The target was a bacterial secondary thiamine-phosphate synthase enzyme.

Target sequence: MAVHGGMLRVETAGDGKIVDLTDGVRSVVRTSGVVRGAATVFARGATVAVTTMEYEPGGVEDLTELLEQLVPRARAWAHSRLNGDTNAHAHVRAALIGPSESVPIVEGELLLGTWQQIVLLDFDDRPRQREVAVQILS

Starting nanobody, numbered sequentially along the chain: QVQLQESGGGLVQPGGSLRLSCAASGSTFRIHEMGWYRQAPGKQRELVAAIFSNGIEIYADSVKGRFTISRDNAKNTVYLQMNSLKPEDTAVYYCTAGYKGEKDLYWGQGTQVTVSS

Structure prediction before any mutation:
């Protein structure tokens, strides 16, 4: 029986970690045998997000620095005050970017640009083992 | 070209455990993905688990929570710890390897796992 979806298991270390999921998602697509459809990539967690970007050190650094400027860790967050935690920035960052992407499948391949990777962003301030669901719709 | 040598298959009772090993040799530079597929009689080969050079692991839904893939980068060896085995897990298990940028996987010869009382 062909697999129509899969679970990626990702170990992240520290906050702000950005991980390239593209080859993992491609493997799920390959195993599914789907020629035309869509792959939905969903990260489970309130402090994680999924987007596409060019995955290279400069872009990762730039995005990380911009998120710190716009949604800084060191701010008097209501969430932190009310809940007694230190990761309010992670919740806000995750909500701003969103937990999922949908990528078309055409001729058995993800319809991605040459410099376009699917990435997980883990904003939590502790190492985490994250699950990313990949659902194949045809 | 990479060569893959599986070991650890055998006969086990339901609920039991086995650990499969696969050592890669030859052209092992730039191996990006190693994993396990299985094929039961009359069925198509299916992914069981895979691990990537960046540490991402994939599991089929049927084995999630019961099987764990791991690797020893120094030895170019991948392991599959199979716990809570069921008769449905009976199959030939194939080690696979993939290079970055290549579509096709390289395959080992397979090792039989039989779960039966």
């Amino acid at each position: 029986m062909a697999v129509h979806g899969g679970m990626l298991r990702v170990e992240t270390a520290g906050d702000g970690k950005i991980v390239d999921l593209t080859d993992g998602v491609r493997s799920v697509v390959r195993t599914s045998g789907v020629v035309r459809g869509a792959a939905t990539v969903f990260a489970r967690g309130a402090t994680v997000a999924v987007t596409t970007m060019e995955y290279e050190p400069g872009g990762v650094e730039d995005l990380t620095e911009l998120l710190e400027q716009l949604v800084p860790r060191a701010r008097a967050w209501a969430h932190s005050r009310l809940n007694g935690d230190t990761n309010a920035h992670a919740h806000v960052r995750a909500a701003l970017i969103g937990p999922s992407e949908s990528v078309p499948i055409v001729e058995g391949e993800l319809l991605l640009g040459t410099w376009q990777q699917i990435v997980l962003l883990d904003f939590d301030d502790r190492p985490r083992q994250r699950e990313v669901a990949v659902q194949i719709l045809s | 070209q990479v060569q893959l040598q599986e070991s650890g298959g055998g006969l086990v009772q339901p609920g039991g455990s086995l650990r499969l090993s696969c050592a890669a040799s030859g052209s092992t530079f730039r191996i990006h993905e190693m994993g396990w597929y299985r094929q039961a009689p009359g069925k198509q080969r299916e992914l069981v688990a895979a691990i990537f050079s960046n540490g991402i692991e994939i599991y089929a839904d049927s084995v999630k929570g019961r099987f764990t893939i791991s690797r020893d980068n120094a030895k170019n060896t991948v392991y599959l710890q199979m716990n809570s085995l069921k008769p449905e897990d009976t199959a030939v298990y194939y080690c696979t390897a993939g290079y970055k940028g290549e579509k096709d996987l390289y395959w080992g010869q397979g090792t039989q796992v039989t779960v039966s009382s």

All structures and changes in binding described here came from computational prediction, and none was measured in the lab.

## Variant 1: F52I

With F52I in CDR2, the nanobody was predicted to bind far better. The phenylalanine had rested against D23 and G24 on a target helix, and the isoleucine still packed on D23. The contacts alone did not explain so large a gain, though a compact, branched hydrocarbon may fit against the helix more easily than an aromatic ring. This variant became the parent sequence.

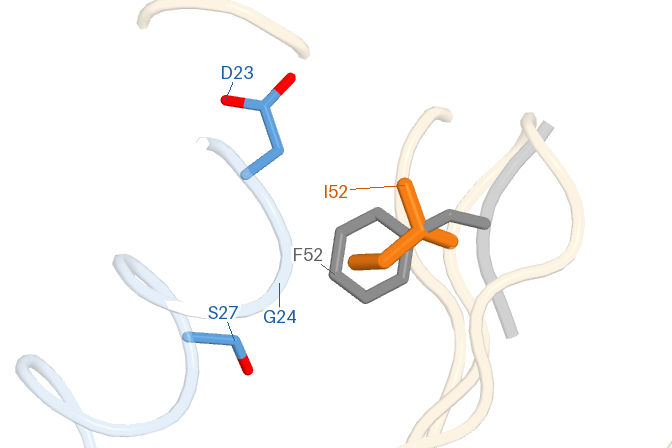
F52I beside target D23, G24 and S27, with the old side chain in gray, the new one in orange and the target's residues in blue. Throughout, dashed lines are the polar contacts of just the one model drawn; a bond that most other predictions lack is treated as absent in the text.

## Variant 2: E33Q and I56K

Combining E33Q in CDR1 with I56K in CDR2 put the variant far behind in the prediction. The model could not place it reliably on the target. In the parent, E33 had formed a salt bridge with target R30 and a hydrogen bond with S27, while I56 had packed on the target's L8, V10, V19 and L21. Glutamine removed the charge from the pairing, and lysine brought a charge to a hydrophobic patch. Either could have been responsible, and neither was kept.

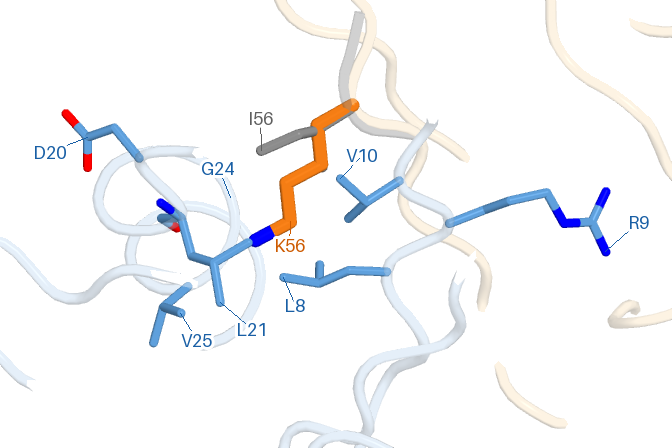
I56K, with the variant laid onto the parent's pose, near target L8, V10, L21 and G24.

## Variant 3: E33D

E33D alone was predicted to bind much worse than the parent. Aspartate preserved the salt bridge to target R30 but lost the hydrogen bond to S27. Negative charge was therefore not enough: the extra methylene of glutamate probably let it reach both partners on the helix. E33 stayed.

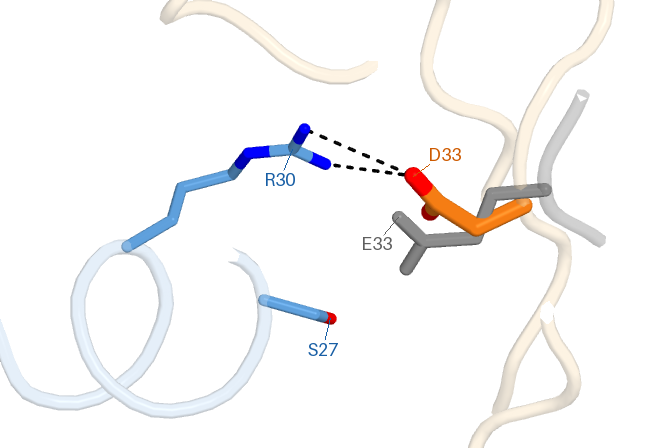
E33D with target S27 and R30.

## Variant 4: K103Y

The CDR3 mutation K103Y came out behind in the prediction. The lysine had made a salt bridge with E109 in a target loop and a backbone hydrogen bond with target R30. Tyrosine only grazed those residues, so the likely cost was giving up both interactions for a bulky ring that found nothing to replace them. The parent was unchanged.

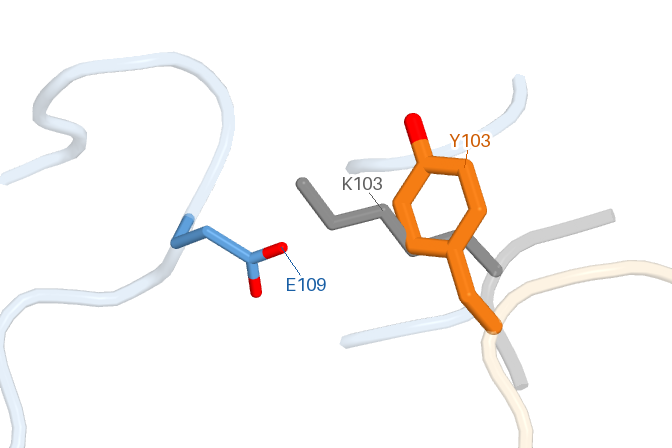
K103Y next to target E109.

## Variant 5: T28I and I56V

The variant carrying T28I in CDR1 and I56V in CDR2 came out ahead in the prediction. Binder position 28 had no consistent contact with the target before or after. Valine at 56 still packed on target L8 and V10 but no longer reached V19 or L21, and the binder's framework L47 gained a backbone hydrogen bond with target T31. A smaller hydrophobic residue may have let the nanobody settle more closely, although the mutations were not tested separately. Both entered the parent sequence.

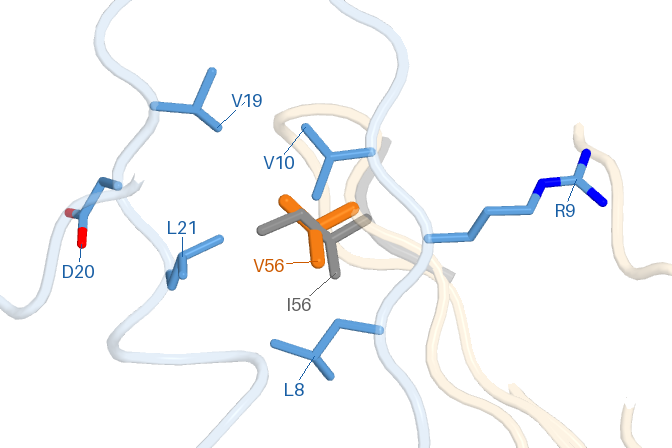
I56V among target L8, V10, V19 and L21.

## Variant 6: I58Q

Predicted binding was far worse after I58Q in CDR2. The isoleucine had lain between L8 on a target strand and G24 on the helix. Glutamine packed on target L8 and V28 and hydrogen-bonded to S27, but it lost G24. Elsewhere, binder L47 lost its hydrogen bond with target T31, and binder L105 came off target R30. The new polar contact apparently did not repay the cost of putting an amide in this largely nonpolar space, and the mutation was dropped.

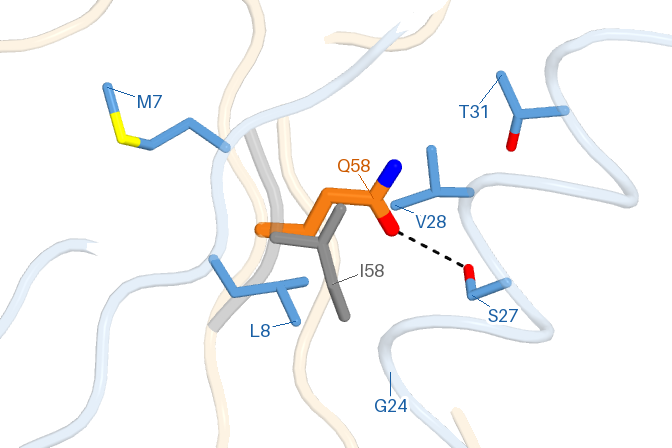
I58Q with target L8, G24, S27 and V28.

## Variant 7: A50L and V56L

A50L and V56L, both in CDR2, together came out well behind in the prediction. The binder's A50 had only brushed target S27, and leucine there merely brushed S27 and R30. Leucine at 56 kept target V10 and reached L21 but gave up L8. Binder I52 lost its packing on target D23 and G24, and the hydrogen bond between binder L47 and target T31 disappeared. The added bulk may have propped CDR2 off the helix, though the effect could not be assigned to either leucine. Neither was carried forward.

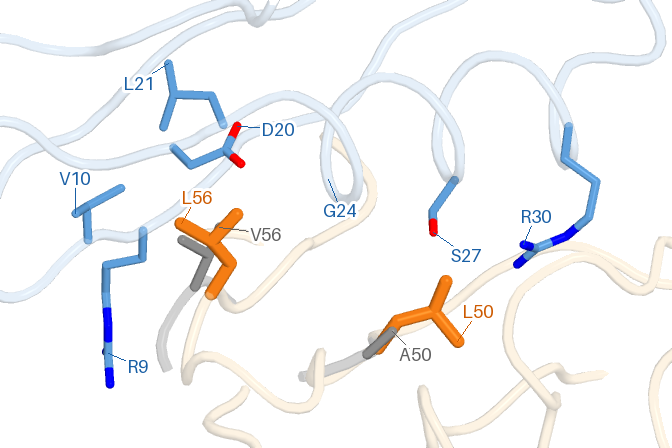
V56L and A50L near target V10, L21, S27 and R30.

## Variant 8: F29G and I52F

Pairing F29G in CDR1 with the reversion I52F gave a variant predicted to bind much worse. Binder position 29 stayed out of steady contact, and F52 packed on target D23 and G24 as isoleucine had. Binder Y37 gained a hydrogen bond to target T31, but L47 lost its own, and binder E57 lost a salt bridge with target R9. The result agreed with the earlier preference for isoleucine, although glycine could also have loosened CDR1. The parent was retained.

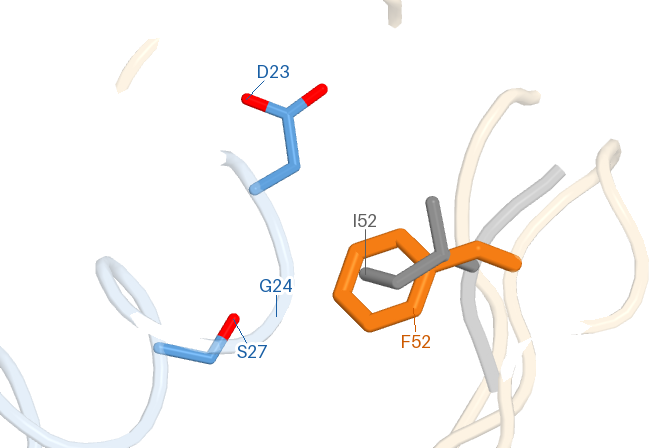
I52F against target D23, G24 and S27.

## Variant 9: I58N

I58N fell far behind the parent in the prediction. Like glutamine, asparagine kept target L8 and hydrogen-bonded to S27, while the packing on G24 and the bond from binder L47 to target T31 were lost. Amides of different lengths had now behaved alike, which pointed to polarity as the problem. I58 remained in the parent.

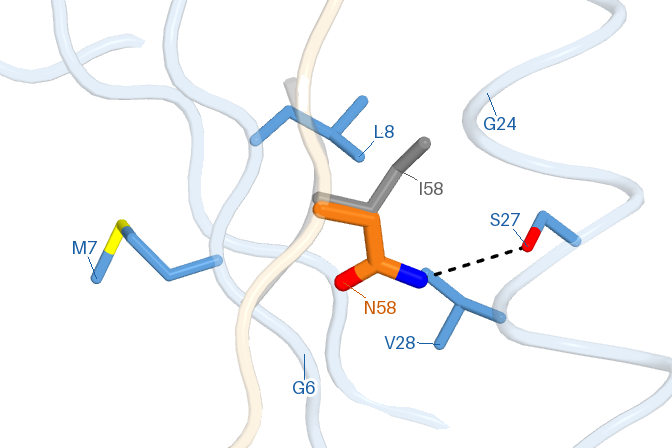
I58N with target L8, G24 and S27.

## Variant 10: I52N

The I52N variant was predicted to bind far worse. It had no reliable bound arrangement from which to read new contacts. Isoleucine had covered target D23 and G24, and asparagine is similar in size, so this position probably needed a nonpolar surface as well as a compact shape. The mutation was discarded.

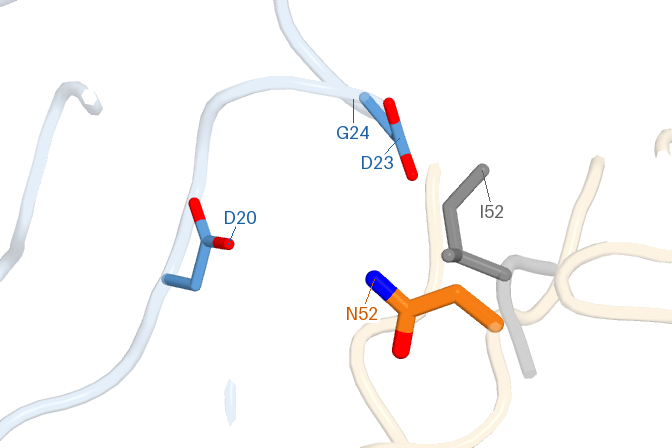
I52N near target D20, D23 and G24.

## Variant 11: E57Y and L105D

E57Y in CDR2 with L105D in CDR3 left the variant a long way behind in the prediction. Tyrosine kept the main-chain hydrogen bond and packing with target R9 but lost glutamate's salt bridge to it. Aspartate at 105 exchanged leucine's packing on target R30 for a salt bridge, and binder L47 again lost its bond to target T31. The new charge pair may have added little because binder E33 already engaged R30, but the two mutations could not be separated. Both were left out.

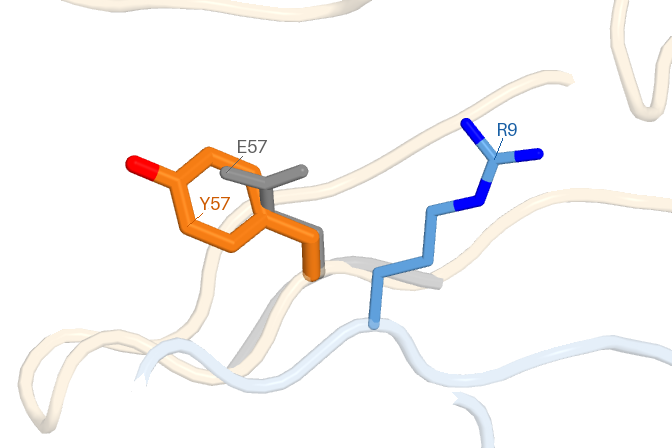
E57Y alongside target R9.

## Variant 12: E33R

Reversing the charge with E33R gave worse predicted binding. Arginine lost the salt bridge to target R30 and only skimmed S27, where glutamate had made a hydrogen bond. Binder L47 also lost its bond to target T31, while binder I52 and L105 came off target G24 and R30, respectively. A positive side chain presumably suited the neighborhood of R30 poorly, yet the contacts did not explain why the setback was milder than with aspartate. E33 was kept.

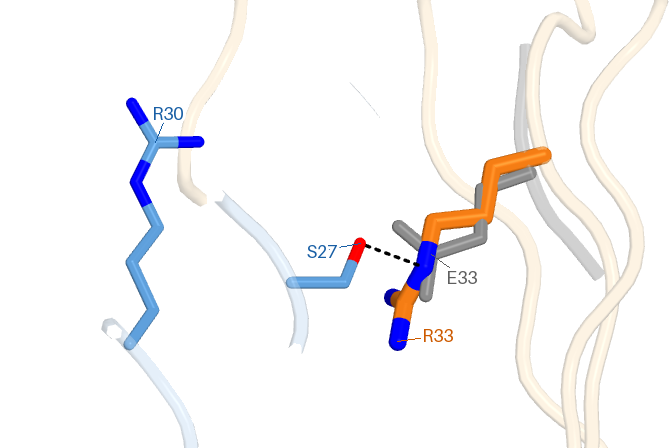
E33R facing target S27 and R30.

## Variant 13: I58V

The I58V variant was predicted to bind better than the parent. Valine held on to target L8 and G24 and added packing on S27. Unlike the amides, it kept the position nonpolar, and being one carbon smaller than isoleucine probably let it nestle closer to the helix. It became the new parent sequence.

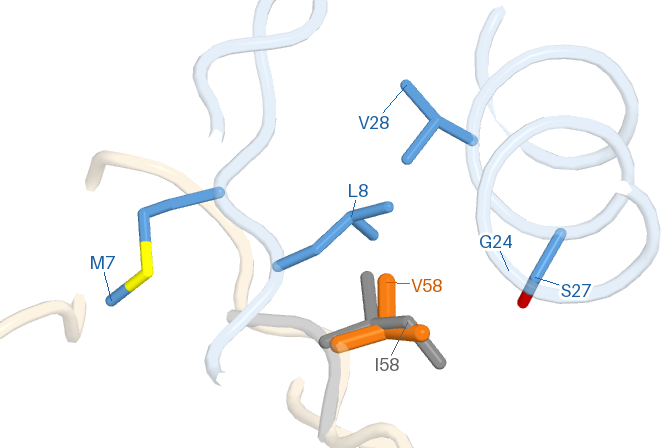
I58V among target L8, G24, S27 and V28.

## Variant 14: H32W and I52T

With H32W in CDR1 and I52T in CDR2, the design came out far behind in the prediction. Tryptophan reproduced histidine's hydrogen bond and packing with target D23. Threonine kept D23 but lost target G24, and binder E57 ended up near the like-charged target E11. A smaller, more polar residue at 52 was a plausible cause, in line with the asparagine result, but the bulk of tryptophan could have contributed. Neither mutation was adopted.

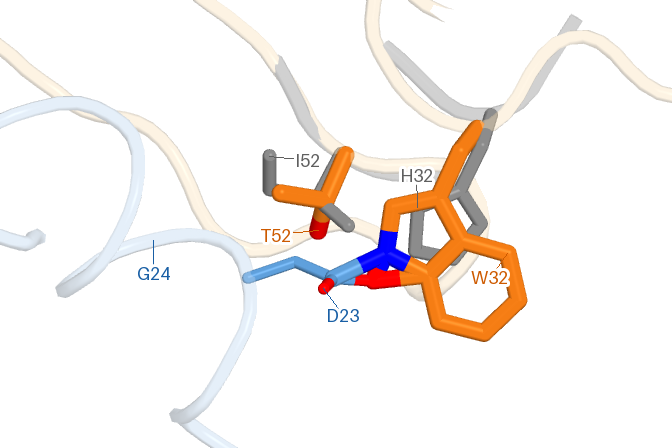
I52T and H32W with target D23 and G24.

## Variant 15: H32N and K103T

H32N together with K103T came out about level with the parent in the prediction. Asparagine kept the hydrogen bond to target D23 without histidine's packing. Threonine gave up the lysine's packing and salt bridge with target E109 but made a backbone hydrogen bond with R30, which tyrosine had not. The E109 pairing thus looked dispensable, unless the mutations offset each other. The parent stood.

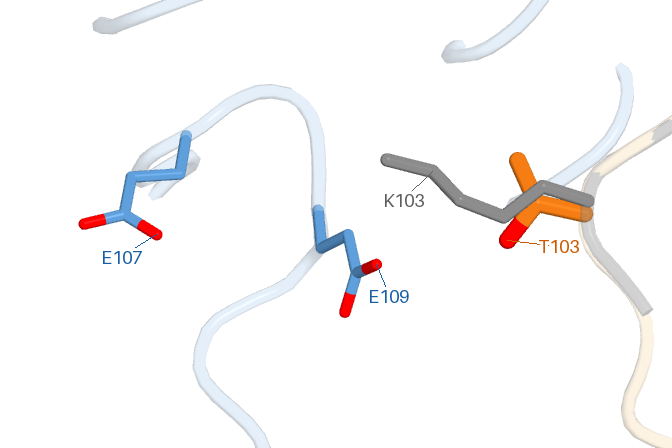
K103T near target E107 and E109.

## Final design

Variant 13 was the best overall. It carried T28I, F52I, I56V and I58V, had a confidently modelled interface, and was predicted to bind far better than the starting nanobody.

Final sequence: QVQLQESGGGLVQPGGSLRLSCAASGSIFRIHEMGWYRQAPGKQRELVAAIISNGVEVYADSVKGRFTISRDNAKNTVYLQMNSLKPEDTAVYYCTAGYKGEKDLYWGQGTQVTVSS

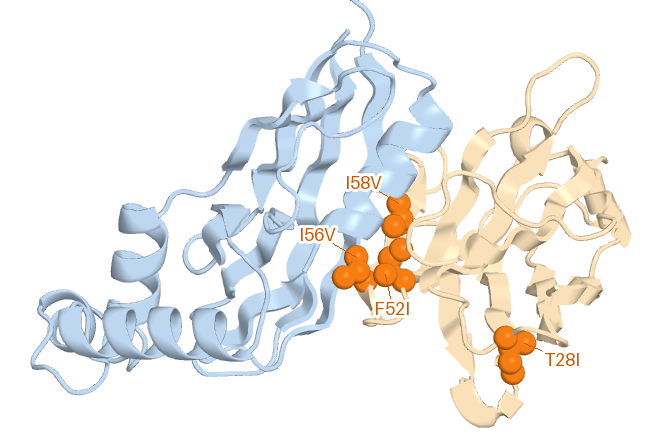
The whole final complex, with the target in pale blue, the binder in pale orange and the side chains that differ from the start as orange spheres.

## What the predictions favored

The predictions favored compact, branched, nonpolar side chains in CDR2: isoleucine at 52 over target D23 and G24, valine at 58 between target L8 and the helix, and, less certainly, valine at 56 on target L8 and V10. Beside these, the main chain of binder E57 and Y59 paired with the target strand at R9 and M7.

Glutamate was preferred at binder position 33, where it reached both target S27 and R30. Binder H32 and K100 engaged target D23, L105 packed on target R30, and framework Y37 and L47 met target T31. The L47 backbone bond vanished in many weaker variants and may be a useful sign of good seating. Positions 32 and 103 tolerated smaller polar residues when changed together.

The predictions argued against an aromatic ring or amide at binder position 52, amides at 58, a shorter or positive side chain at 33, and tyrosine at 103. Added bulk at 50 and 56 and lysine at 56 were also suspect, though seen only in combinations. New hydrogen bonds and salt bridges did not improve predicted binding when they came at the expense of nonpolar packing.